Designing a minibinder against bacterial Pirin

The target is bacterial Pirin: MTMTRRRFLVDSMLATVAVAAGCRSASESRAPAFIATSDRSVLQTLEGMPTSDGAGVRLTRVIGQPALRHLDPFLMLDRFHSDEPGAYLAGFPDHPHRGFETVTVMLEGRMRHRDSQGNSGLILGAGSQWMTAGRGIIHSEMPEQDRGLMSGFQLWLNLPAKEKMCTPYYQDLVPERLSEAKLSAAGSHVRLIAGGVSGLVGPVRERPTQPILFTLRLEDDQPFEVELPPEHTAFAFVHEGEVDLGPEGKPKTVRAGNLALLGSGKRLRLRATNQRSAVLVAAGRPLREPIVQHGPFVMNTREEIRQAIEDYQNGVLDKA

The starting minibinder is: MSERIFYSFLAFMQKVKEKEGEDVYREFMDIYERNDGDAREFFLDLYKNGTPEQKEILKKHKK

The two are predicted to dock like this:
Amino acid sequence: MTMTRRRFLVDSMLATVAVAAGCRSASESRAPAFIATSDRSVLQTLEGMPTSDGAGVRLTRVIGQPALRHLDPFLMLDRFHSDEPGAYLAGFPDHPHRGFETVTVMLEGRMRHRDSQGNSGLILGAGSQWMTAGRGIIHSEMPEQDRGLMSGFQLWLNLPAKEKMCTPYYQDLVPERLSEAKLSAAGSHVRLIAGGVSGLVGPVRERPTQPILFTLRLEDDQPFEVELPPEHTAFAFVHEGEVDLGPEGKPKTVRAGNLALLGSGKRLRLRATNQRSAVLVAAGRPLREPIVQHGPFVMNTREEIRQAIEDYQNGVLDKA
Amino acid sequence: MSERIFYSFLAFMQKVKEKEGEDVYREFMDIYERNDGDAREFFLDLYKNGTPEQKEILKKHKK
Repeated sequence: MTMTRRRFLVDSMLATVAVAAGCRSASESRAPAFIATSDRSVLQTLEGMPTSDGAGVRLTRVIGQPALRHLDPFLMLDRFHSDEPGAYLAGFPDHPHRGFETVTVMLEGRMRHRDSQGNSGLILGAGSQWMTAGRGIIHSEMPEQDRGLMSGFQLWLNLPAKEKMCTPYYQDLVPERLSEAKLSAAGSHVRLIAGGVSGLVGPVRERPTQPILFTLRLEDDQPFEVELPPEHTAFAFVHEGEVDLGPEGKPKTVRAGNLALLGSGKRLRLRATNQRSAVLVAAGRPLREPIVQHGPFVMNTREEIRQAIEDYQNGVLDKA
Repeated sequence: MSERIFYSFLAFMQKVKEKEGEDVYREFMDIYERNDGDAREFFLDLYKNGTPEQKEILKKHKK
């Protein structure tokens, strides 16, 4: 059963489907009900919570804290940001995952990943890694620097039930592979990892949740606008400065350290208020499926979690 | 947060499997499931209500 019987907005594509399906006879009001606001409002803001994970990495947990356990299809959002080596050097030694995807977005620094199958790669500043854990991966993520700034995000993105046991897959995205566009003479820019935005297409394509993921740097107060699928769950996390988000006549000011949960709508509108700003924006199709999470295992049922634990203990988590 | 205690549970259960055998491992997995899959409650249950043998296993391997 879907989590919500009442699907909200049907875009012009669905109206076409409704006409083909003969919905004219009984549901005339449904097609005209596409008069949803075009600009997404801010439903809620949430400050990230300081924590630690891995072997002692200090970070800020934004999604995955008590105040926001999950945001379907997003399972976790962590920010790591420190120029103190003690905050990051411990890294994330070998650990398992099953049932979802992880995305590392590097703003600054060098991190090496390795897995139990002998794969290895370097994640550089301005680059990313998209890892589909699927049926299982055991891997490490370790800083490949002994000083300097380490800054970025880790995002966990769920998989639908039918994909949770798929073959693992990595996409190591060096900075040159990301789609980037200059937005203003002052140097504002967008860097797109997944999805299509304003004529750009990111390198990560065709994921089950149809994700859109980009970073935004604003060096002036010119508005930034982007269309998002109206039914996608979306958020914006401000990690530098301060922005106004939402409809021009009624924006919400969101300062660094805060996530803005966005309402439904066709368009995200934001602008920096009075200082340069940086924002991580994500959107994805909600799965509306049960979520059972025990640490690094995210499945649909407790029985599937039990199986993941047993597979890990028997040394077969990452085997076909 | 709960992830740290969950990793402790995984490490403990690996030791149980290696040192105490499959029957004991399954016994402890049943206790884990009876505690609704909550690693914190699993350890508390064993600490407070375990048999003498279970408590000795807990003491031996949860360090």

All structures and effects described here come from computation, and none was measured in an experiment.

What happens when the starting design, our first template, receives M13A in helix 1 and D36L in a loop? Predicted affinity falls. Binder M13 only grazed target Q313, and binder D36 only grazed target R302. The mutant cannot be placed on the target with confidence, so its contacts are unknown and neither mutation can be singled out.

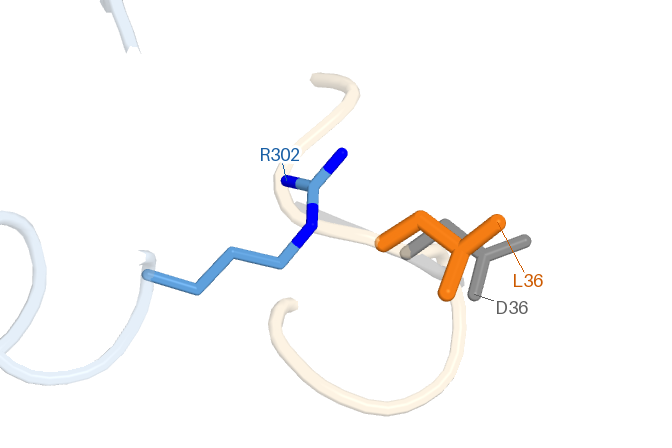
D36L near target R302, with the old side chain in gray, the new one in orange and target residues in blue. Here and below, any dashes link polar atoms that lie close in one sampled model; the discussion ignores those that don't recur across predictions.

How does F6V, in helix 1, compare with the template? It is a poorer predicted binder. The phenylalanine ring lies across target H294, G295, P296, F297 and I309, whereas valine reaches only H294 and G295. This largely nonpolar patch seems to need a side chain big enough to span it.

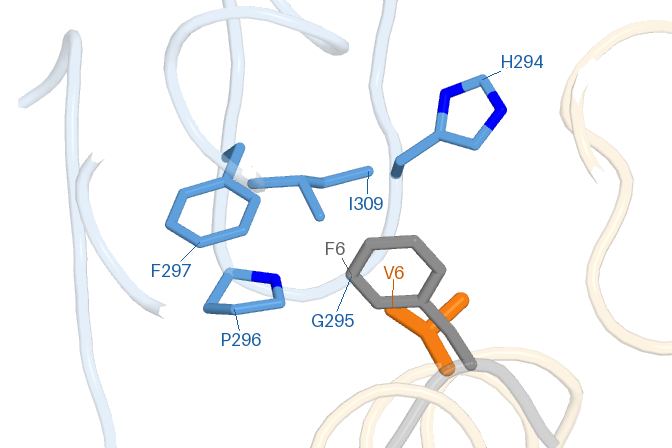
F6V with target H294, G295, P296, F297 and I309.

What does E3M do near the start of helix 1? Predicted affinity rises, and this mutant becomes the template. Glutamate formed a salt bridge with target R61 and touched G295. Methionine gives up the bridge, keeps G295 and settles against target D53 and W156. A flexible, uncharged side chain probably suits a site with an aromatic ring and charges of both signs.

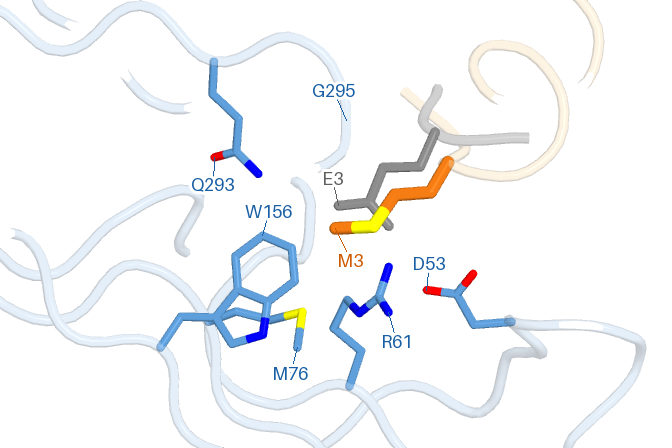
E3M with target D53, R61, W156 and G295.

What is the effect of Y32K in helix 2? The modelled interface deteriorates sharply. Tyrosine hydrogen-bonded to target H294 and rested against both H294 and I309. No reliable pose emerges with lysine, but a charged, flexible chain is plausibly a poor substitute for a ring offering both a broad surface and a hydroxyl.

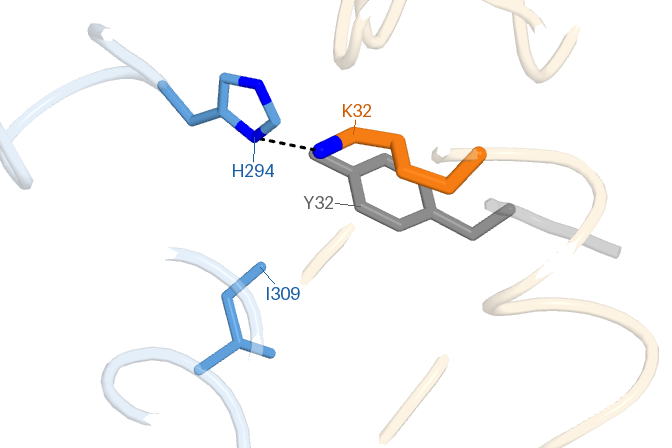
Y32K with target H294 and I309.

How do R26Q and R34K, both in helix 2, fare together? The mutant is expected to be a stronger binder, and both mutations pass into the template. Neither arginine had a steady contact, and K34 has none either, but Q26 hydrogen-bonds to R306 and E310 on a target helix. Binder D30 also gains a salt bridge with R306, while binder M29 and Y25 come to rest against R306 and E310, respectively. Removing a positive charge near R306 may help, although neither mutation is tested alone.

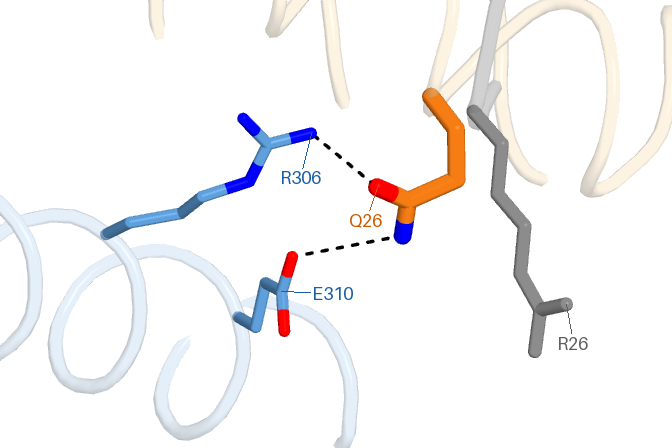
R26Q with target R306 and E310.

What if binder position 3 changes again, through M3R? Predicted affinity is lower. Arginine still lies against target D53 and W156 and adds a salt bridge with D53, but it loses G295 and brings its positive charge close to target R61. That repulsion may outweigh the new bridge, and the template keeps methionine.

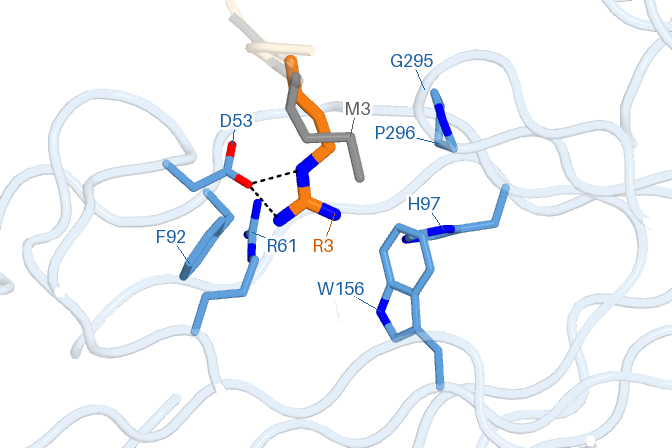
M3R with target D53, R61, W156 and G295.

How does the design respond to L10I in helix 1? Predicted affinity falls steeply. Like leucine, isoleucine sits against target I309 and Y312 and has a backbone hydrogen bond to Q313. Elsewhere, binder M3, Y7 and E33 even gain contact with target P296, P96 and R302, respectively. The contacts do not explain the loss, though isoleucine branches closer to the backbone and may fit this helical position less comfortably.

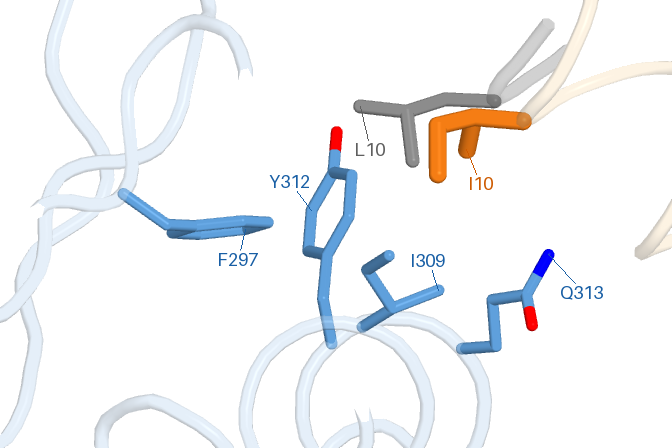
L10I with target F297, I309, Y312 and Q313.

What comes of M3D? The mutant is expected to be a weaker binder. Aspartate no longer reaches target W156 or G295, and it sits against D53, which is also negative. Methionine has now outperformed glutamate, arginine and aspartate, suggesting that nonpolar contact is worth more here than either charge.

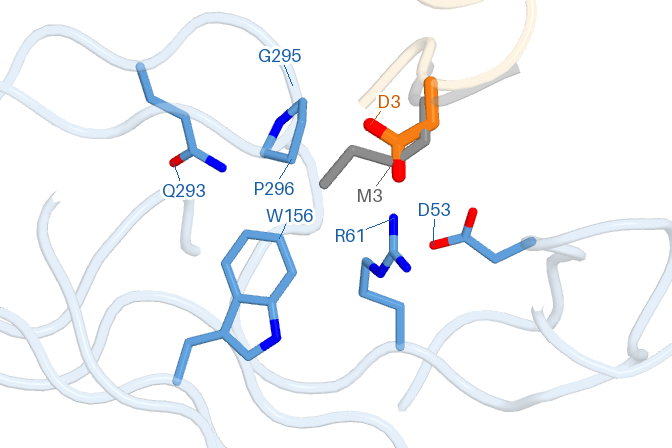
M3D with target D53, R61, W156 and G295.

What happens when M3D is combined with Y25S in helix 2? The result is a far poorer predicted binder. D3 now forms a salt bridge with target R61 but remains near D53. Serine preserves the tyrosine's hydrogen bond to target Q313 but loses the ring's contact with E310 and Q313. Binder L10 gains contact with target F297, yet the hydrogen bonds from L10 to Q313 and from binder Q26 to R306 disappear. Since M3D alone costs less, the Y25 ring probably helps seat the binder on the target helix.

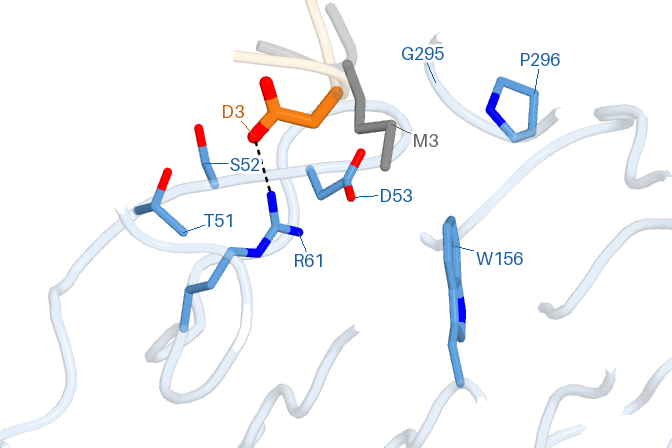
M3D, in the mutant that also carries Y25S, with target D53, R61 and W156.

How does F9E, in helix 1, affect the design? Predicted affinity is much lower. Phenylalanine made only glancing contact with target I309, and the mutant's pose is uncertain, so contacts say little about the cause. The ring may support the binder's own fold, or a charge may be unwelcome beside the nonpolar I309.

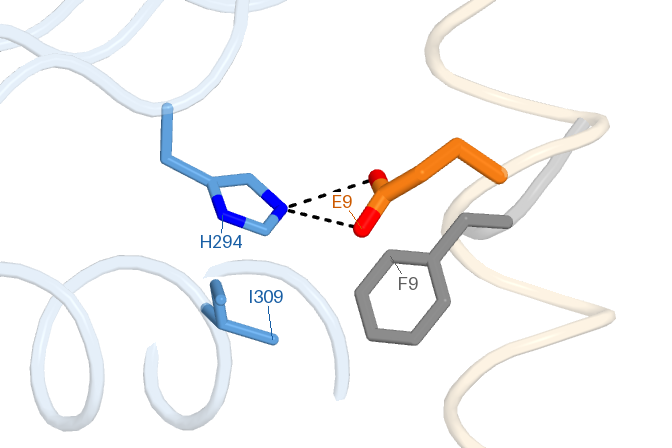
F9E with target H294 and I309.

What follows from E18D, further along helix 1? The modelled interface improves, and the mutation joins the template. Neither side chain touches the target steadily. Elsewhere, binder M1 gains a backbone hydrogen bond to target R61, and binder Q14 gains a hydrogen bond to the backbone of target Q313. Any benefit appears indirect, and the contacts do not show how it arises.

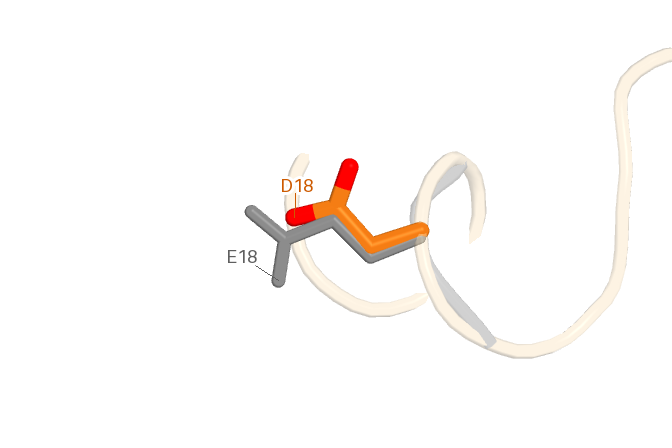
E18D, with no target residue close enough to be drawn.

What does E33K do in helix 2? This mutant is expected to be a much weaker binder. Glutamate lay against target R306 and formed a salt bridge with it, while lysine makes no lasting contact. Binder Q26 also loses its hydrogen bonds to R306 and E310, and binder Y25 leaves E310, although binder R4 gains a hydrogen bond to target S52. Reversing the charge opposite R306 probably unsettles this whole stretch.

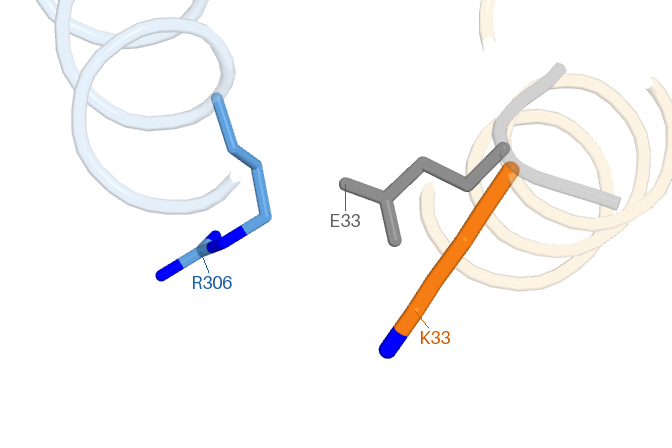
E33K with target R306.

How does F6Q compare with the template? Predicted affinity drops sharply. Glutamine, like valine earlier, keeps target H294 and G295 but loses P296, F297 and I309. Binder F9 picks up contact with H294, while binder Y25 loses its hydrogen bond to target Q313. The polar amide appears unable to replace the ring's broad nonpolar face.

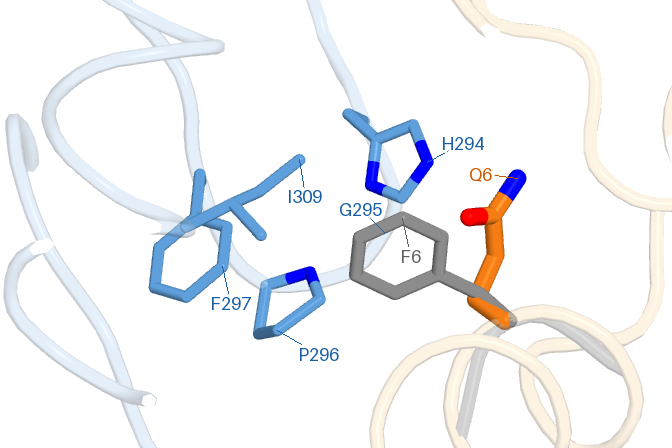
F6Q with target H294, G295, P296, F297 and I309.

What happens with F6Y and L10E together? The modelled interface deteriorates greatly. In the template, F6 covers target H294 through F297 and I309, while L10 lies against F297, I309 and Y312. The mutant has no dependable pose. Burying a charge at position 10 could be costly, as could the added hydroxyl at position 6, but their effects cannot be separated.

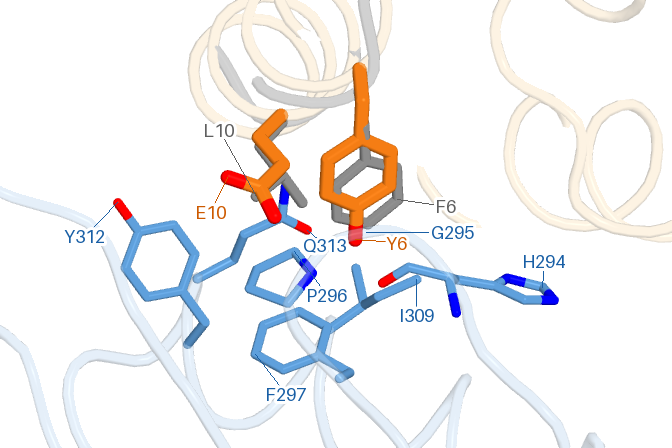
F6Y and L10E, laid onto the template's pose, with target H294, P296, F297, I309 and Y312.

The best design overall carries E3M, E18D, R26Q and R34K. Its predicted affinity is far higher than that of the starting design, and its interface is modelled with confidence.

Its sequence is: MSMRIFYSFLAFMQKVKDKEGEDVYQEFMDIYEKNDGDAREFFLDLYKNGTPEQKEILKKHKK

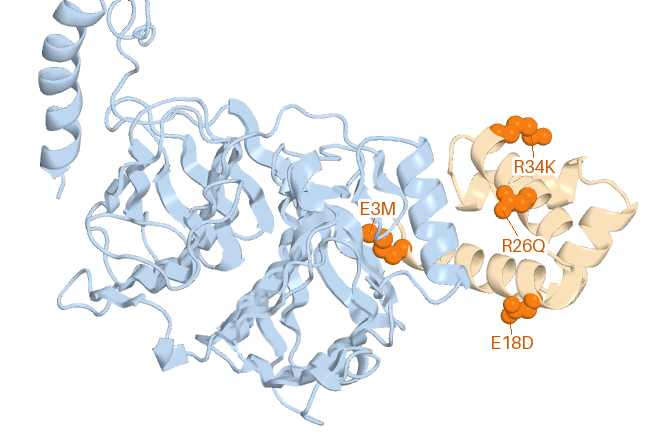
The final complex, with the target in pale blue, the binder in pale orange and the side chains that differ from the start as orange spheres.

For this target, the predictions favor a nonpolar center on binder helix 1. That means phenylalanine at position 6 across target H294 through F297, leucine at 10 against I309 and Y312, and an uncharged methionine at 3 beside W156. They also favor keeping binder F9, despite its slight contact.

On helix 2, they favor tyrosines at 25 and 32, against target Q313 and H294, respectively. Target R306 is best met by an acidic side chain at binder position 33, accompanied in the best design by Q26 and D30. The changes to avoid are smaller or polar side chains at 6, isoleucine at 10, charges at 3 or 9, loss of either of those tyrosine rings, and a positive charge facing R306.